The starting design was a 63-residue minibinder with two helices, modelled against the bacterial flagellar protein FlgN.

Target sequence: MKSVRGEFVRKLGCLRLELQHLEESLRTNNLSGIEDQSRSIQDLLLDLVKQQRKLTRAEQLSLRPRFASLREDALHSLEVARRILDDSLEAMLVLVKSVQETSGYGRDAQGTSIMVDRKA

Starting binder: DDDDDDDDVDKAYEKAAKIFKKNEKIYKKIAKKLGSKKSKILLAPYFVIHNLDFYFDVVDRLL

Computed backbone of the complex, before any changes:
Amino acid sequence: MKSVRGEFVRKLGCLRLELQHLEESLRTNNLSGIEDQSRSIQDLLLDLVKQQRKLTRAEQLSLRPRFASLREDALHSLEVARRILDDSLEAMLVLVKSVQETSGYGRDAQGTSIMVDRKA
Amino acid sequence: DDDDDDDDVDKAYEKAAKIFKKNEKIYKKIAKKLGSKKSKILLAPYFVIHNLDFYFDVVDRLL
């Protein structure tokens, strides 16, 4: 039957696949794919957080290699996605700055937004 | 501070889930103001990438 650890490992695999599909959808300008995969990744993320609370510490430590591998794949997909979206980033940045100045979210919020610095 | 290690980890993941939902609300408000389907769709990866980066940071700190 299914175990909590086995189900968690399966969902990590699904997350990896959806990240790869999102990267391909971004490269091919597949808008319906971008929307579907983004929604699926968000749903997986919420479920993973819930299930991670059910793992023992020993189980979580045993999964370290899988977390490290997934993080590397995700960071690669993230870097590809950022570069592909950068061409439209200036228009979106103008819009986001306009909304941030009205709402204060990006300036007064703690922490740093994830942004690509193109100048360096 | 002393006696709360399991409670602190559990509360950290619970707080992370609340932040993911708060960020989703912010994304939906921004997407609604954009008014273009294409812009809404392209904004979704930014939202998801931000949440993923945060999730990996939380896992790394707690392991």

The binder's second helix supplied most of the interface, laying Ile41, Pro45, Val48, Ile49, Leu52, Tyr55 and Phe56 along a largely hydrophobic stretch of FlgN's helices. Its first helix added Tyr13 and Phe20, plus salt bridges to target Arg53 and Arg57. All structures and effects on binding described here came from computation, not experiment.

Each step mutated the parent, meaning the best design so far. Residues belong to the binder unless marked as the target's or FlgN's.

## Step 1

The pair p.Asp5Glu/p.Ile49Leu was predicted to stabilize the complex. Ile49 had touched only target Leu78, whereas Leu49 also reached FlgN's Leu22, Ala74 and Ser77. Leucine branches farther from the backbone and probably filled this hollow better. Glu5 made no lasting contact. Both mutations were kept.

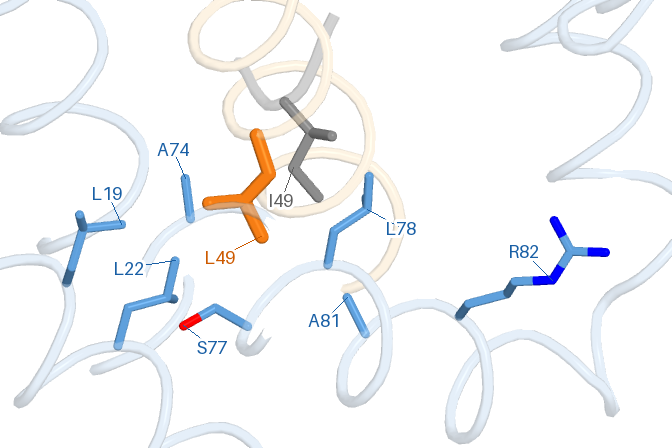
Binder p.Ile49Leu, with the old side chain gray and the new orange, among blue target residues including Leu22, Ala74 and Leu78. Here and below, any dashes link polar atoms that lie close in one sampled model; the text counts only contacts that most of the models share.

## Step 2

Adding p.Phe20Thr/p.Ile41Tyr/p.His50Tyr was predicted to be harmful. Phe20 had covered target Leu45, Leu46 and Val49, but the small, polar threonine kept only the first. Tyr41 hydrogen-bonded to target Glu35 while losing target Ile34, Tyr50 changed partners, and the binder shifted. The new contacts apparently could not repay the lost hydrophobic packing.

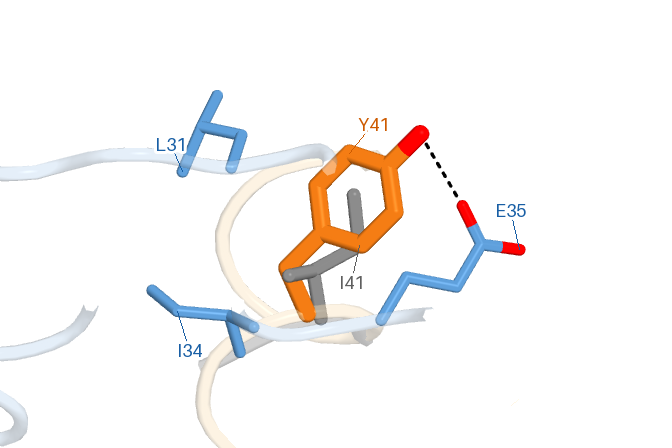
Binder p.Ile41Tyr beside target Leu31, Ile34 and Glu35.

## Step 3

Together, p.Tyr13Val/p.Asn51Ile/p.Phe56Glu were predicted to destabilize the complex severely, and the binder could not be placed reliably. In the parent, Tyr13 had hydrogen-bonded to target Gln52 and Gln60, and Asn51 to target Gln42. Neither replacement side chain can do that, and glutamate probably suited target Phe67 and Leu70 poorly.

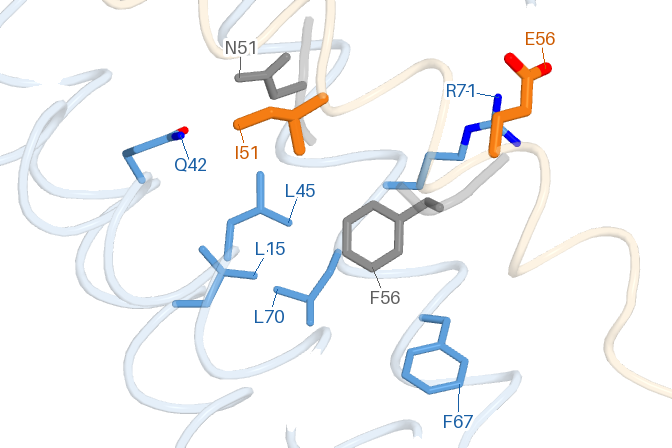
Binder p.Asn51Ile/p.Phe56Glu overlaid on the parent's pose, near target Gln42, Phe67 and Leu70.

## Step 4

For p.Asn23Gln/p.Leu49Val, the predicted effect was harmful. Val49 retained target Ala74, Ser77 and Leu78 but lost target Leu22, plausibly because it is shorter. Position 23 also exchanged target Thr102 for target Val99, so the cause was not isolated.

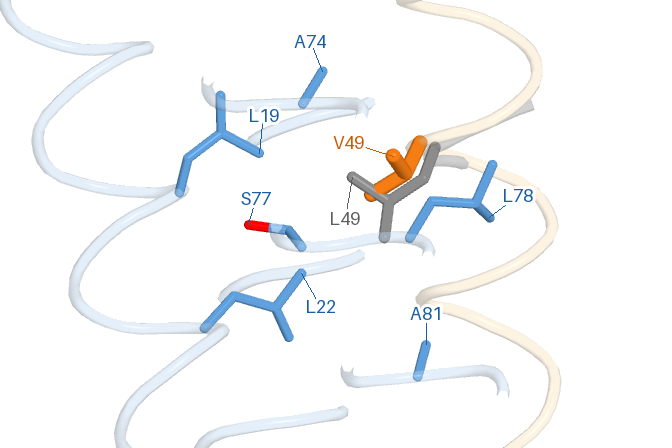
Binder p.Leu49Val among target Leu22, Ala74, Ser77 and Leu78.

## Step 5

The mutations p.Lys21Tyr/p.Leu49Gly were predicted to destabilize the complex. Glycine gave up all of Leu49's packing and may have loosened the helix. Tyr21 merely grazed target Leu46, against which the lysine had rested.

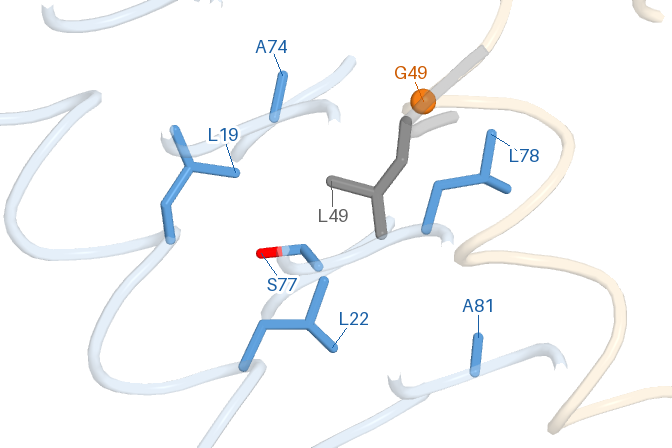
Binder p.Leu49Gly facing target Leu22, Ala74 and Leu78.

## Step 6

Introducing p.Pro45Ala/p.Leu52Ala was predicted to be helpful, and this became the parent. Leu52 had touched target Leu15, Leu19, Ile41, Leu45 and Ala74; alanine kept only target Leu45. The binder settled differently, however, with Ala45 meeting target Leu85, Leu49 reaching target Ala81 and Asp53 touching target Leu78. Less bulk may have allowed a better overall fit, and replacing proline may have eased the helix.

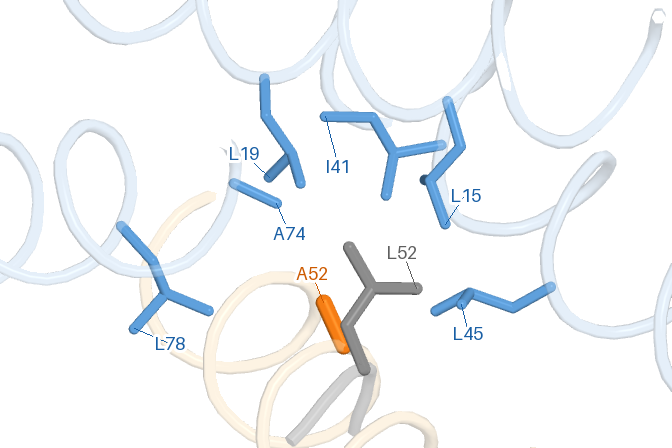
Binder p.Leu52Ala amid target Leu15, Leu19, Ile41 and Leu45.

## Step 7

With p.Asp10Glu/p.Val48Thr/p.Asp60Leu, the complex was predicted to be destabilized. Glu10 preserved the salt bridge to target Arg53 but no longer packed against it, and position 48 lost target Gln42. Leu60 gained target Phe67, while Tyr46 left target Leu89. These mixed changes pointed to no single cause.

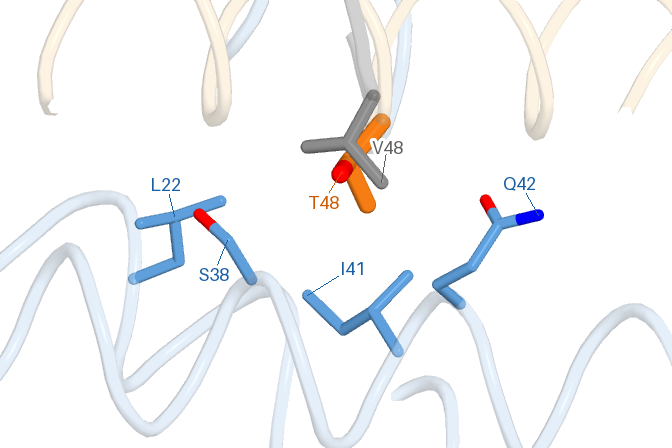
Binder p.Val48Thr near target Ser38, Ile41 and Gln42.

## Step 8

The combination p.Tyr13Gln/p.Leu43Phe/p.Tyr55Phe was predicted to be very harmful. Both tyrosines had hydrogen-bonded to target Gln52, and both bonds vanished as the binder moved. Phe55, lacking the hydroxyl, kept part of its hydrophobic packing, but Gln13 hardly reached FlgN. Phe43's new contact with target Met92 seemed little compensation.

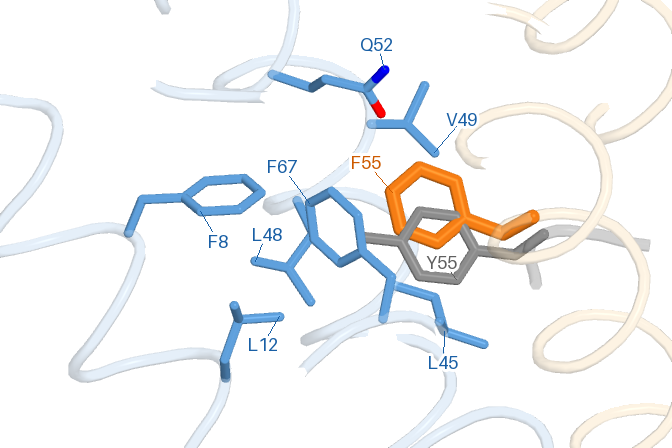
Binder p.Tyr55Phe beside target Leu45, Leu48, Val49 and Gln52.

## Step 9

Making p.Ala45Val/p.Ala52Asp/p.Phe56Gly was predicted to destabilize the complex greatly. No dependable binding arrangement emerged, leaving only the parent's contacts as clues. Aspartate would put a charge against target Leu45, glycine would remove a ring lying on target Leu15, Arg71 and Ala74, and valine might crowd position 45.

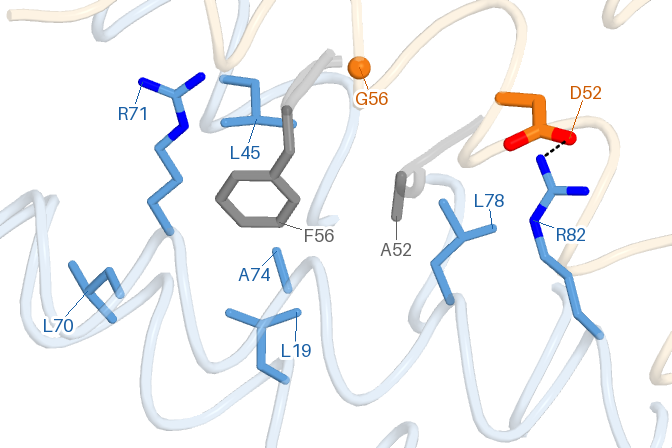
Binder p.Ala52Asp/p.Phe56Gly with target Leu45, Arg71 and Ala74.

## Step 10

The pair p.Glu24Lys/p.Ile26Glu was predicted to be strongly harmful. Glu24 had only brushed target Gln42 and Ile26 had no regular partner, so their contacts did not explain this. The binder shifted away from target Leu46, Leu89 and Met92 at other positions, perhaps because the new charges disturbed its own helix packing.

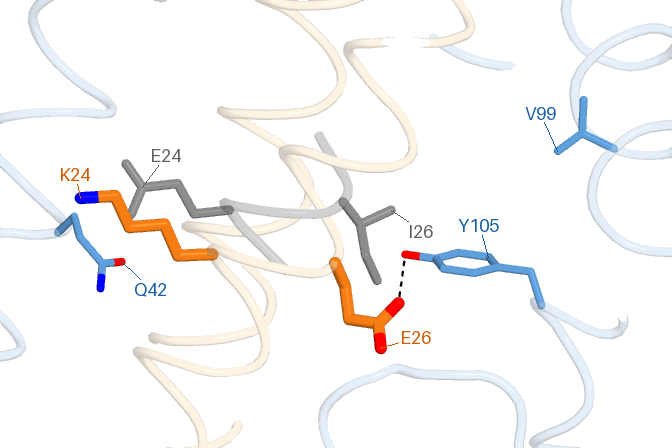
Binder p.Glu24Lys/p.Ile26Glu with target Gln42, Val99 and Tyr105.

## Step 11

The mutations p.Asp10Gln/p.Lys33Tyr were predicted to be harmless but brought no clear gain, so the parent stayed. Gln10 replaced the salt bridge to target Arg53 with a hydrogen bond, while Glu14 took over the charge pairing, probably cushioning the change. Tyr33 found target Leu95, but some packing lapsed elsewhere.

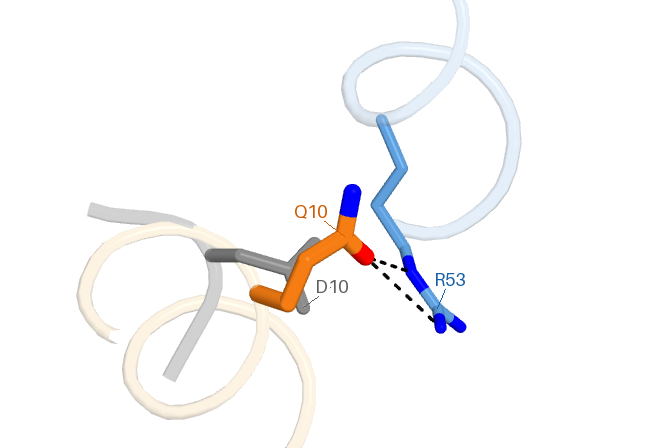
Binder p.Asp10Gln next to target Arg53.

## Step 12

For p.Ala45Trp/p.Tyr55Trp, severe destabilization was predicted, with the binder's placement left uncertain. Ala45 had sat against target Leu22 and Leu85, and Tyr55 among target Leu15, Leu45, Leu48 and Val49. Tryptophan was probably too bulky for one or both sites.

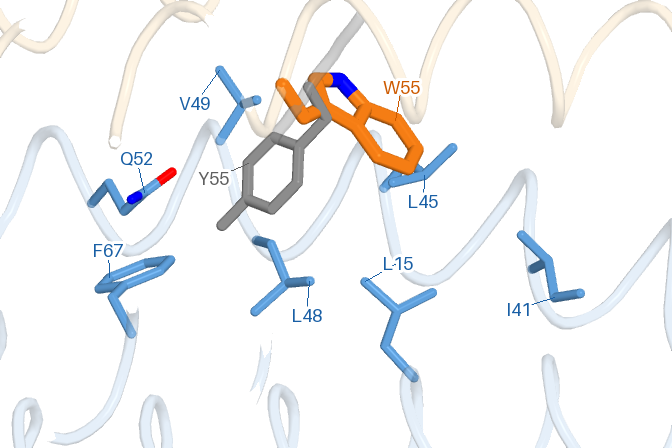
Binder p.Tyr55Trp overlaid on the parent's pose, among target Leu15, Leu45, Leu48 and Gln52.

## Step 13

Combining p.Ala17Gly/p.Ala31Ser/p.Val48Thr was predicted to stabilize the complex, and all three were carried forward. Threonine, shaped like valine, kept the packing on target Ser38, Ile41 and Gln42 and added a hydrogen bond to that glutamine. Leu49 gained target Arg82, while contacts at positions 17 and 31 were unchanged. Thr48 had formed no such bond in step 7, so any benefit seemed to depend on the accompanying mutations.

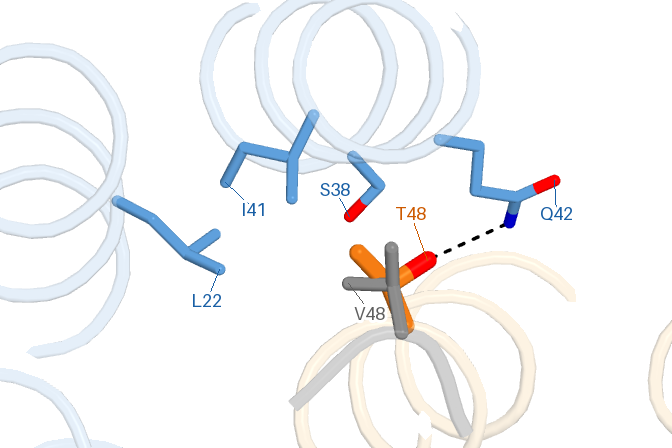
Binder p.Val48Thr alongside target Ser38, Ile41 and Gln42.

## Step 14

The pair p.Tyr13Phe/p.Tyr55Pro was predicted to be highly harmful and yielded no trustworthy model of the complex. Both hydroxyls that had bonded to target Gln52 were gone. Proline also removed a well-packed ring and probably distorted the second helix.

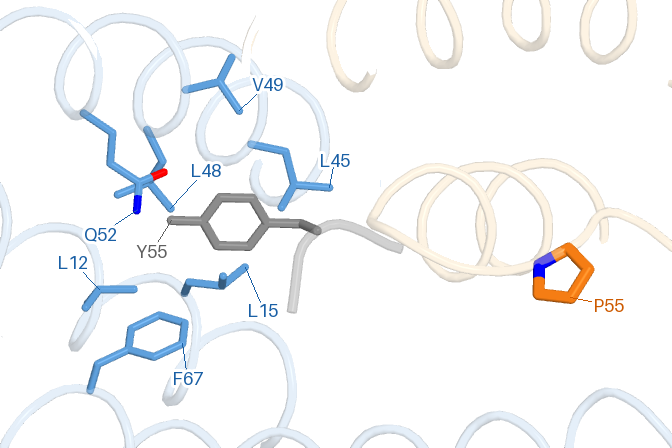
Binder p.Tyr55Pro overlaid on the parent's pose, near target Leu45, Val49 and Gln52.

## Step 15

Introducing p.Lys21Val/p.Lys38Tyr was predicted to destabilize the complex. Tyr38 touched target Leu31 as lysine had, gaining no new partner. Val21 scarcely reached target Leu46, suggesting that lysine's long carbon chain had been useful, and Leu49 lost target Arg82.

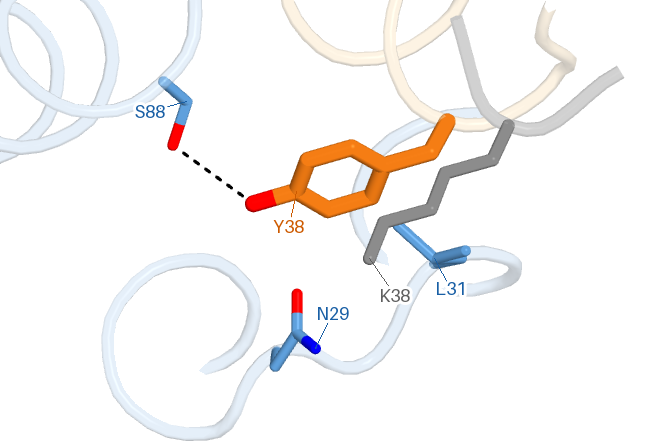
Binder p.Lys38Tyr near target Asn29, Leu31 and Ser88.

## Step 16

With p.Asp10Glu/p.Asp53Val/p.Val59Met, the predicted harm was large. Val53 added target Ala74 and Leu75, and Met59 stayed on target Phe67. However, the binder moved, Glu10 lost target Arg53, and Phe20, Lys21 and Ile30 all shed contacts. Extra packing on the second helix may have come at the first helix's expense.

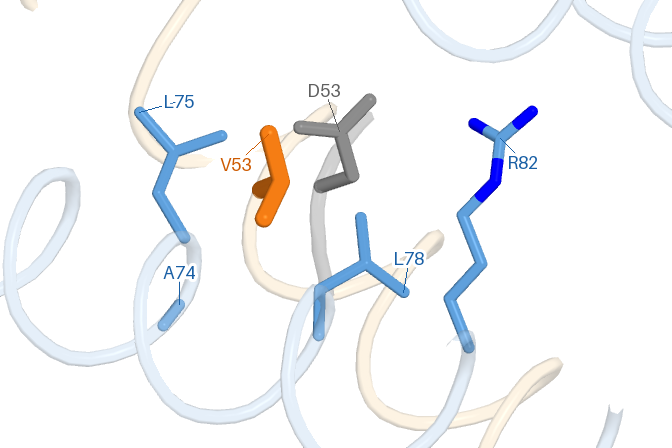
Binder p.Asp53Val facing target Ala74, Leu75 and Leu78.

## Step 17

The mutations p.Glu24Arg/p.Leu42Ile were predicted to be harmful. Arg24, like glutamate, only skimmed target Gln42. Position 42 kept target Leu85 but traded target Leu89 for target Ile84, and Ile30 left target Val96 as the binder shifted. Either the altered branching or the reversed charge could have been responsible.

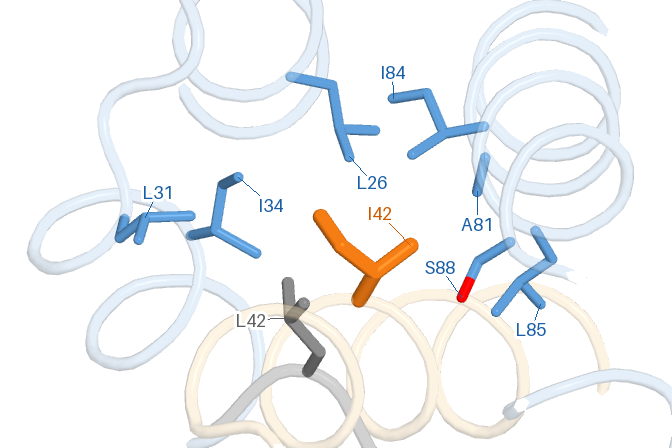
Binder p.Leu42Ile among target Leu31, Ile84, Leu85 and Ser88.

## Step 18

The set p.Phe47Ile/p.Leu49Val/p.Leu63Ile was predicted to be roughly neutral and was not kept. Position 47 lost target Val96, and Val49 lost target Leu22 and Ala81. Ile63 may have offset this by reaching target Leu61 and Arg64, with a backbone hydrogen bond to the latter.

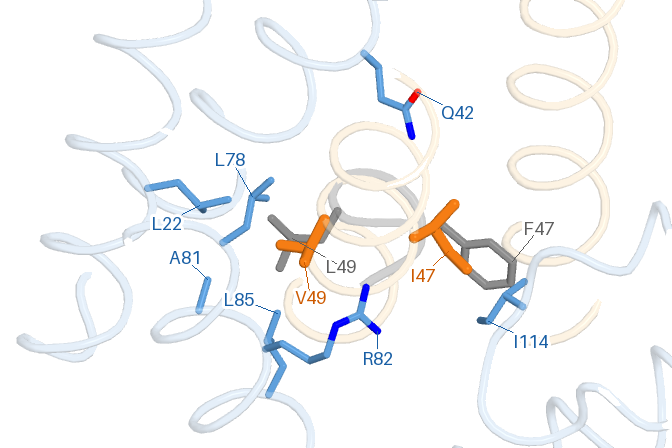
Binder p.Phe47Ile/p.Leu49Val with target Leu22, Gln42, Leu78 and Leu85.

## The resulting design

The best design came from step 13 and carried p.Asp5Glu/p.Ala17Gly/p.Ala31Ser/p.Pro45Ala/p.Val48Thr/p.Ile49Leu/p.Leu52Ala. Its confidently modelled complex was predicted to be far more stable than the starting one.

Final binder: DDDDEDDDVDKAYEKAGKIFKKNEKIYKKISKKLGSKKSKILLAAYFTLHNADFYFDVVDRLL

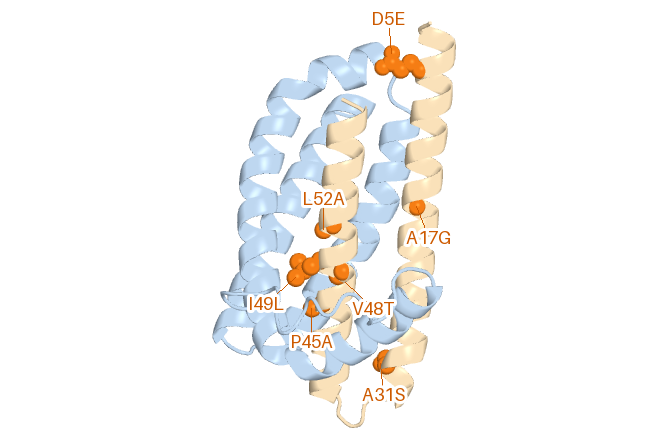
The final complex, with FlgN pale blue, the binder pale orange and side chains changed from the start as orange spheres.

The predictions favored a second helix whose side chains matched the contours of FlgN's hydrophobic face: leucine at 42 and 49, small alanines at 45 and 52, and rings at Tyr55 and Phe56. Ile41, Tyr46 and the first helix's Phe20 and Ile30 extended that surface. Polar contacts accompanied it, with Tyr13 and Tyr55 bonding to target Gln52, Thr48 to target Gln42, and acidic residues early in the first helix pairing with target Arg53 and Arg57.

The predictions disfavored variants that removed the paired tyrosines, enlarged Ala45, put charge at 52 or 56, or placed glycine or proline at the second helix's main contacts. Valine at 49 was tolerated only alongside gains elsewhere. Because mutations always came in groups, these preferences remain inferences, but they suggest that keeping both helices seated mattered more than adding contacts at any one residue.